# A nanobody on the helical face of FliS

The surface that this nanobody covers on FliS, a flagellar secretion chaperone from Borreliaceae, consists of helical segments and a short connecting loop. Hydrophobic side chains lie there among polar and charged ones.

Target sequence: MIAKENIYKQTQINTSNPLSILIMLYDKAIQDLKVAKELIQDGNWQNGIKANEKIFHAQEIITELMSTLNFEQGGNISTNLLSIYSFLNKELENVLLKKEIHKIDNVIKQLQILNLAWKKLGKKENNITHNKLGINIVS

Starting nanobody: EVQLVESGGGLVQPGRSLTLSCAASGFTVSDYLMGWYRQAPGKQRELVALIVGRTIKRADSVKGRFTISRDNAKNSIYLQMNSLRPEDTALYYCAAQEFGEFEPYWGQGTQVTVSS

A model of the two together, with the target as the first chain:
């Protein structure tokens, strides 16, 4: 009971969102960008418009991630995340304005690296919870 | 070369206002994560406010009293400080952080002293 609340408090050090919501936002942004790449490859005028809509939606998700950063408890980690998110949004702006389509791949890669790090943190919290409930941890 | 020049500090009485300015050269302020930090005697440097794009973040201790702003035409950022308290006494630094980098450029700082 108390340990579960402490795990959630530590998850909030760098962001105000629960970890599961954070992972879902990353997944959605990544999926939007993957769809945008496929639409751009088709070369169709209407698909180009839809691709831009997907890229813009990914930027909105990244901006949401920026808005949830907790600077009182996060310190340099929160500032560093803000810097990374700002870079990713600028890269996507260059895709929209300058047609630098190859930058989409780098943005996806960086989001995947961060998402994996968040998922590993969630796994560690689950293992701690299972151990406290008397479940044997073999891993 | 990147340069940040703060100005507008001084000695003021509690309850008064000050505006700090940071003039930037060598880069465009709208392309950087810009902010104000402060360091009181015997304390660690702390974040006061950040601005990037349309996103503004402020420390809880200054919410409702301090406002950060950016003027792209003058390539400058500002810190409007209202309802100043003795606890706001500090050396105030302008900071500029390139997107994707973690080490900011720092100005030399401008002193704000709030005293009767």
């Amino acid at each position: 009971m108390i340990a579960k609340e402490n795990i959630y408090k530590q998850t909030q050090i760098n962001t105000s969102n629960p970890l599961s919501i954070l992972i879902m936002l990353y997944d959605k942004a990544i999926q939007d960008l993957k769809v945008a790449k496929e639409l751009i490859q088709d070369g169709n005028w209407q698909n180009g418009i839809k691709a831009n809509e997907k890229i813009f939606h990914a930027q909105e998700i990244i901006t949401e991630l920026m808005s949830t950063l907790n600077f009182e408890q996060g310190g340099n980690i929160s500032t560093n995340l803000l810097s990374i998110y700002s870079f990713l949004n600028k890269e996507l702006e260059n895709v929209l304005l300058k047609k630098e389509i190859h930058k989409i791949d780098n943005v996806i890669k960086q989001l995947q690296i961060l998402n994996l790090a968040w998922k590993k943190l969630g796994k560690k919290e689950n293992n701690i919870t299972h151990n406290k409930l008397g479940i044997n941890i073999v891993s | 070369e990147v340069q940040l020049v703060e100005s507008g500090g001084g000695l003021v009485q509690p309850g008064r206002s000050l505006t700090l300015s940071c003039a930037a050269s060598g880069f465009t302020v709208s392309d950087y994560l810009m902010g104000w930090y402060r360091q009181a005697p015997g304390k660690q440097r702390e974040l006061v406010a950040l601005i990037v794009g349309r996103t503004i973040k402020r420390a809880d201790s200054v919410k409702g009293r301090f406002t950060i702003s950016r003027d792209n035409a003058k390539n400058s950022i500002y810190l409007q400080m209202n309802s100043l308290r003795p606890e706001d006494t500090a050396l105030y630094y302008c900071a500029a952080q390139e997107f994707g980098e973690f080490e900011p450029y720092w100005g030399q700082g401008t002193q704000v002293t709030v005293s009767s």

None of these binders has been made or tested; all structures and binding effects are computed. Each mutant is compared with the reference, the best design up to that point. Substitutions are always in the binder, and numbering runs sequentially along each chain rather than by an antibody scheme.

## 1. F102M

With F102M, the predicted association with the target deteriorates. In the reference, F102 of CDR3 rests against the target's N80 and I84. The mutant cannot be placed reliably, but a flexible methionine may be a poor substitute for a flat ring.

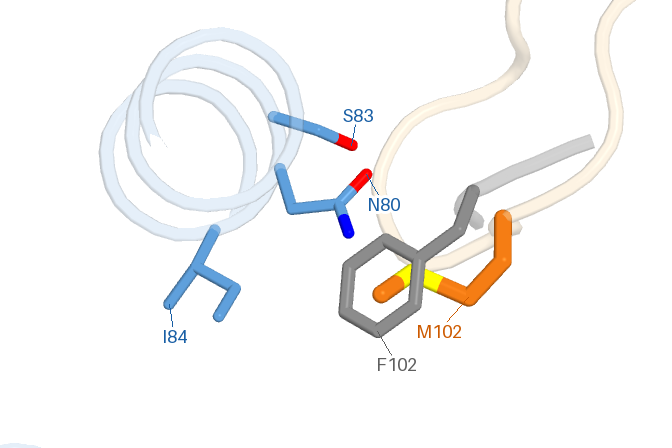
F102M overlaid on the reference pose, with the old side chain gray, the new one orange and target residues N80, S83 and I84 blue. In every panel, a dashed line is a polar contact in that particular model; only those that persist from model to model count as bonds in the text.

## 2. F99V

When F99V is put into the binder, computed affinity falls sharply. F99, also in CDR3, covers the target's S86 and F87, whereas the mutant has no dependable binding geometry. Valine, short and branched near the backbone, probably cannot reach this patch.

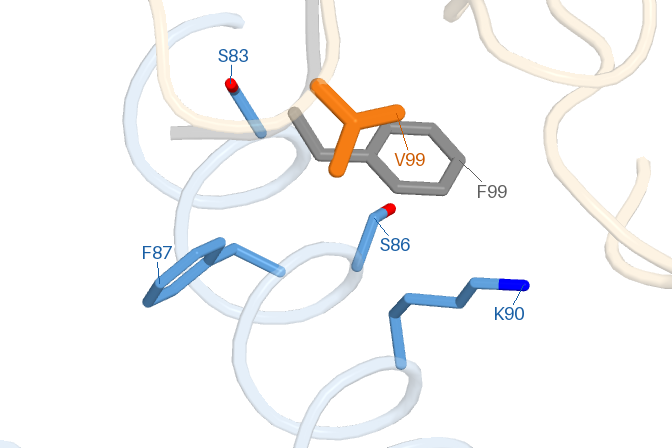
F99V beside target residues S83, S86, F87 and K90.

## 3. D31S

The binder with D31S is expected to bind far less avidly than the reference. D31 in CDR1 forms a salt bridge with the target's K90, which neutral serine cannot do. That loss may contribute, although the mutant's placement is uncertain.

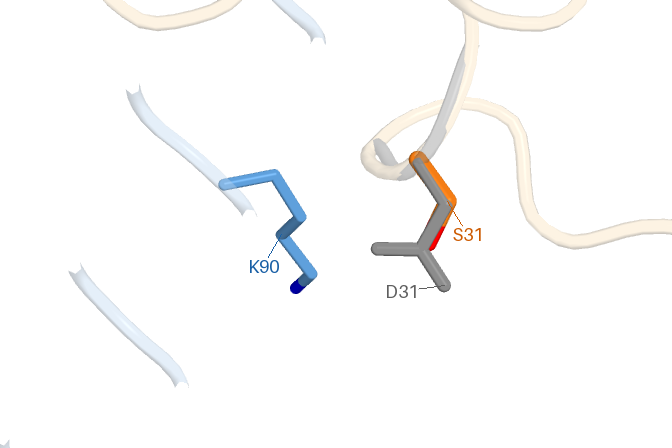
D31S overlaid on the reference pose, with target residue K90.

## 4. F99G

After F99G, the predicted affinity is lower. Glycine removes the side chain that lies on the target's S86 and F87, and no convincing complex emerges. Lost packing is a likely cause, but it does not explain why glycine costs less than valine.

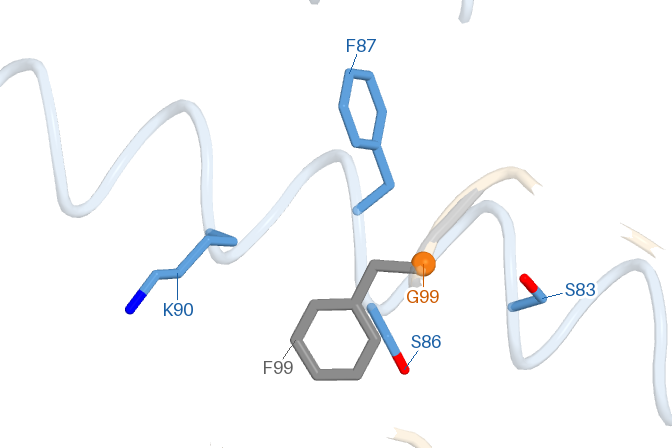
F99G overlaid on the reference pose, with target residues S83, S86, F87 and K90.

## 5. F99L

With F99L, the modelled association improves. Leucine keeps the contacts with the target's S86 and F87, suggesting that a hydrophobic side chain of sufficient reach serves without being aromatic. Elsewhere, binder L33 gains contact with target T79, while binder K57 stops pressing against target S67. This mutant becomes the reference.

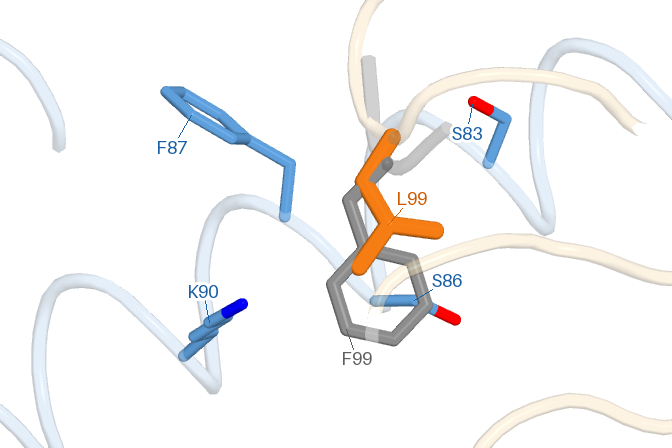
F99L beside target residues S83, S86, F87 and K90.

## 6. F102Y

When F102Y is introduced, predicted affinity roughly holds. Tyrosine stays against the target's N80, gives up I84 and forms a hydrogen bond to the backbone of target I2. The backbone of binder E101 also loses its hydrogen bond to target S83. Gains and losses may cancel, and the reference keeps phenylalanine.

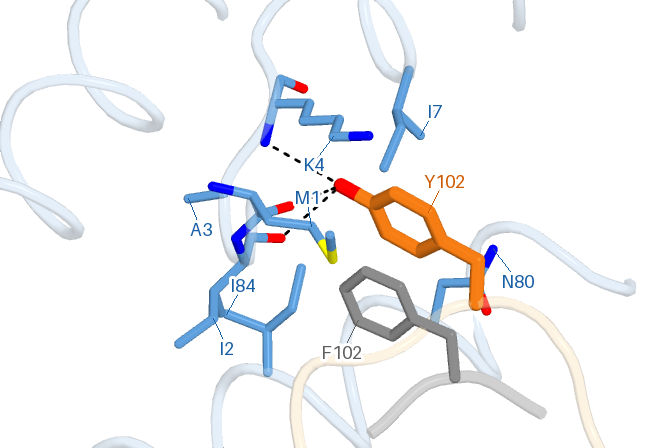
F102Y with target residues N80 and I84 and the target's N-terminal segment, including I2.

## 7. D31Q

The binder with D31Q is predicted to bind much less avidly than the reference. Glutamine is longer than aspartate and lacks the charge that pairs with the target's K90. It may fit this spot poorly, but the modelled complex is too uncertain to show how.

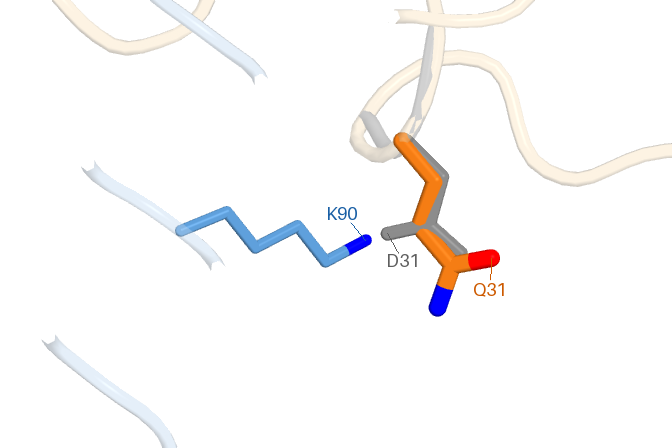
D31Q overlaid on the reference pose, with target residue K90.

## 8. D31S

After D31S, now made alongside L99, the computed affinity is lower. The salt bridge to the target's K90 disappears, and serine finds no lasting partner. Its hydroxyl probably sits too close to the backbone to engage the lysine.

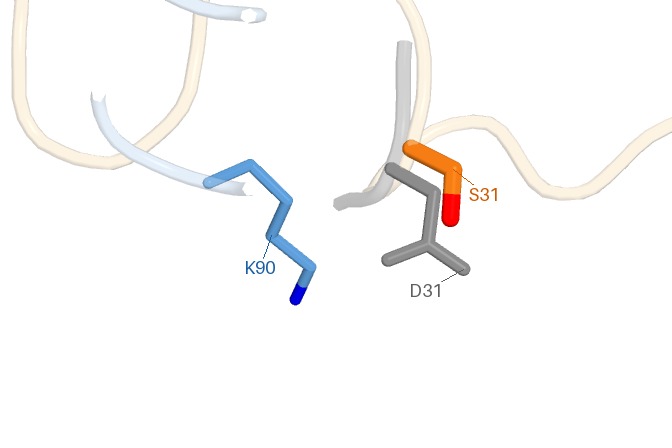
D31S near target residue K90.

## 9. Q97T

With Q97T, the association is predicted to improve. Q97 in CDR3 hydrogen-bonds to the target's N80, whereas threonine only grazes target S83, and binder L33 loses its contact with target T79. These contacts do not explain the gain; the compact, branched threonine might support the loop's shape. Q97T joins F99L in the reference.

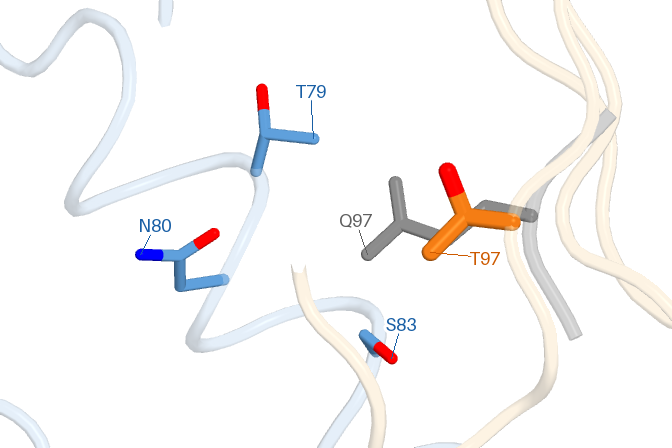
Q97T beside target residues T79, N80 and S83.

## 10. K57E

When K57E is put into the binder, modelled affinity falls steeply. K57 in CDR2 hydrogen-bonds to the backbone of the target's M66 and S67 and lies along S67 and F71. Glutamate retains only the F71 contact, and binder T55 parts from target M66. The likely reason is that lysine donates hydrogen bonds to backbone carbonyls, which a carboxylate cannot do.

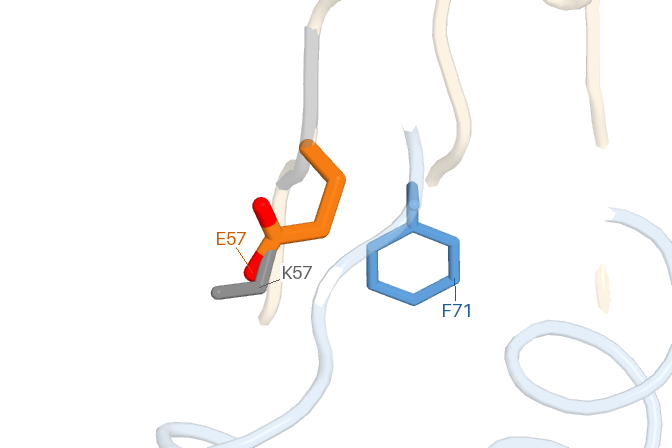
K57E with target residue F71, the reference binder overlaid on the mutant's pose.

## 11. T55I

The binder with T55I is expected to bind more avidly than the reference. Both side chains at this CDR2 position touch the target's M66. Isoleucine keeps threonine's branching but replaces its hydroxyl with an ethyl group, which plausibly suits the nonpolar methionine better. T55I is carried forward.

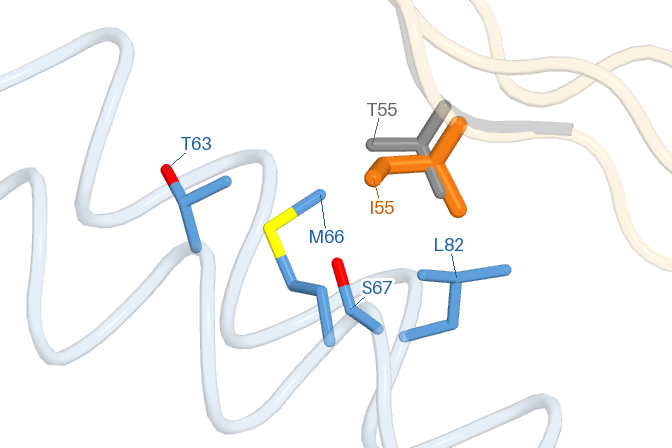
T55I among target residues T63, M66, S67 and L82.

## 12. F102N

After F102N, the predicted affinity is lower. Asparagine still meets the target's N80 but not I84. Since tyrosine also gives up I84 at little cost, and methionine fares worse than phenylalanine, the preference seems to be for an aromatic ring more than for that one contact.

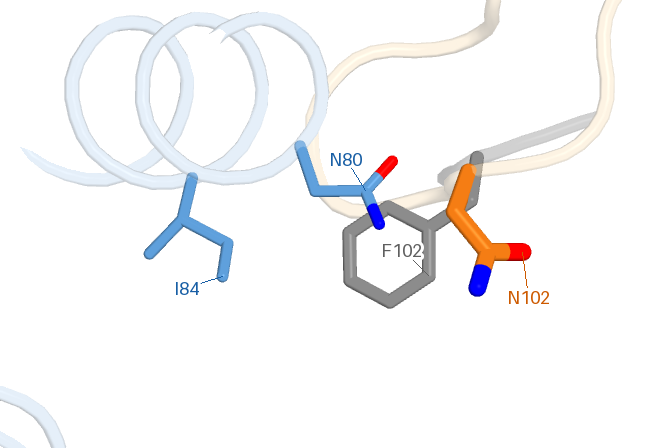
F102N beside target residues N80 and I84.

## 13. L99F

With L99F, the computed association holds about steady. The restored phenylalanine covers the target's S86 and F87 and also reaches K90, while binder I55 gains contact with target S67. Leucine's earlier advantage may therefore depend on the rest of the binder, which now includes T97 and I55. The reference retains L99.

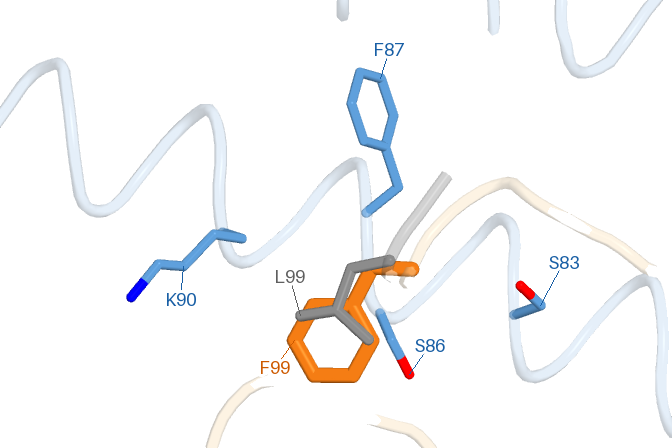
L99F beside target residues S83, S86, F87 and K90.

## 14. V52L

When V52L is introduced, predicted affinity drops greatly. V52 in CDR2 sits against the target's L82, and the mutant yields no trustworthy arrangement of the two proteins. Leucine is also hydrophobic, so its extra length and different branching probably crowd a close fit.

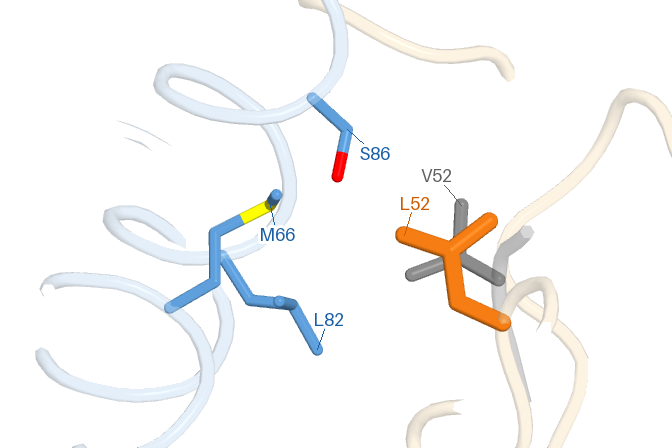
V52L among target residues M66, L82 and S86.

## 15. G100A

The binder with G100A is predicted to bind far less avidly than the reference. Alanine preserves the hydrogen bonds between this piece of CDR3 backbone and the target's S83, and even adds contact with target F87. The contacts leave the loss unexplained, though the methyl group may strain a loop conformation that glycine adopts easily.

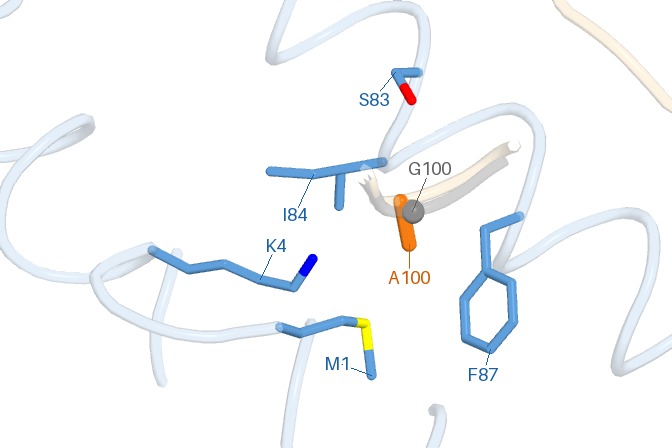
G100A with target residues M1, K4, S83, I84 and F87.

## 16. D31N

After D31N, the modelled affinity is about the same. The salt bridge gives way to a glancing contact with the target's K90, so the charge appears dispensable in this reference. Asparagine closely matches aspartate in size and shape, which may be what serine and glutamine lack. D31 stays in the reference.

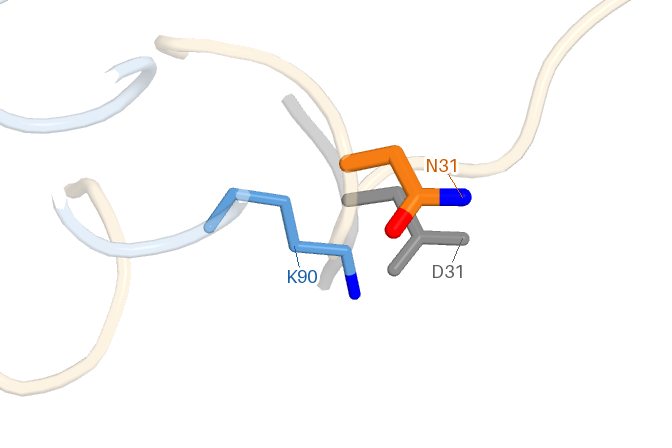
D31N near target residue K90.

## 17. D31P

With D31P, the predicted association weakens. Proline forfeits the salt bridge to the target's K90 and makes no persistent contact, while binder K57 loses its hydrogen bond to the backbone of target M66. The absence of a polar side chain and the constraint on CDR1 may both contribute.

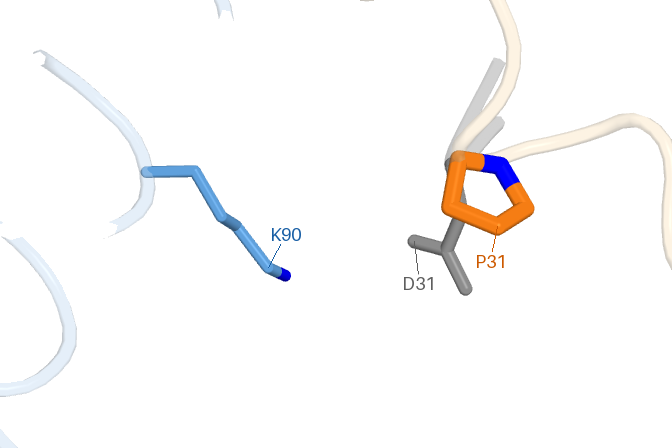
D31P near target residue K90.

## The resulting design

The best design overall carries T55I, Q97T and F99L. It is predicted to bind far better than the starting nanobody, and its interface is modelled with confidence.

Final sequence: EVQLVESGGGLVQPGRSLTLSCAASGFTVSDYLMGWYRQAPGKQRELVALIVGRIIKRADSVKGRFTISRDNAKNSIYLQMNSLRPEDTALYYCAATELGEFEPYWGQGTQVTVSS

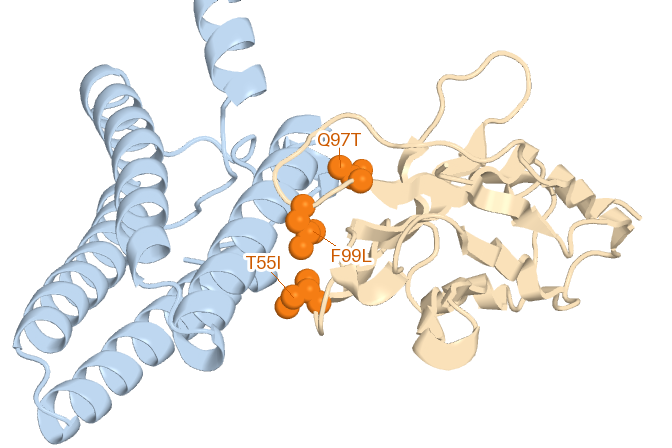
The final complex, with FliS pale blue, the nanobody pale orange and the side chains from T55I, Q97T and F99L as orange spheres.

## What FliS wants from a binder

In CDR2, the predictions favor closely fitted hydrophobic side chains: valine at 52 against target L82 and isoleucine at 55 against target M66. They also favor lysine at 57, which in the final model hydrogen-bonds to the target backbone at M66, S67 and L69 and lies on F71.

In CDR3, they favor threonine over glutamine at 97, leucine or phenylalanine at 99 on target S86 and F87, glycine at 100 where the loop's backbone meets target S83, and an aromatic ring at 102 beside target N80. In CDR1, position 31 faces target K90 and is best served by aspartate or the similarly shaped asparagine.

The computed results argue against serine, glutamine or proline at binder position 31, a longer side chain at 52, charge reversal at 57, small residues at 99, even an added methyl at 100, and loss of the ring at 102.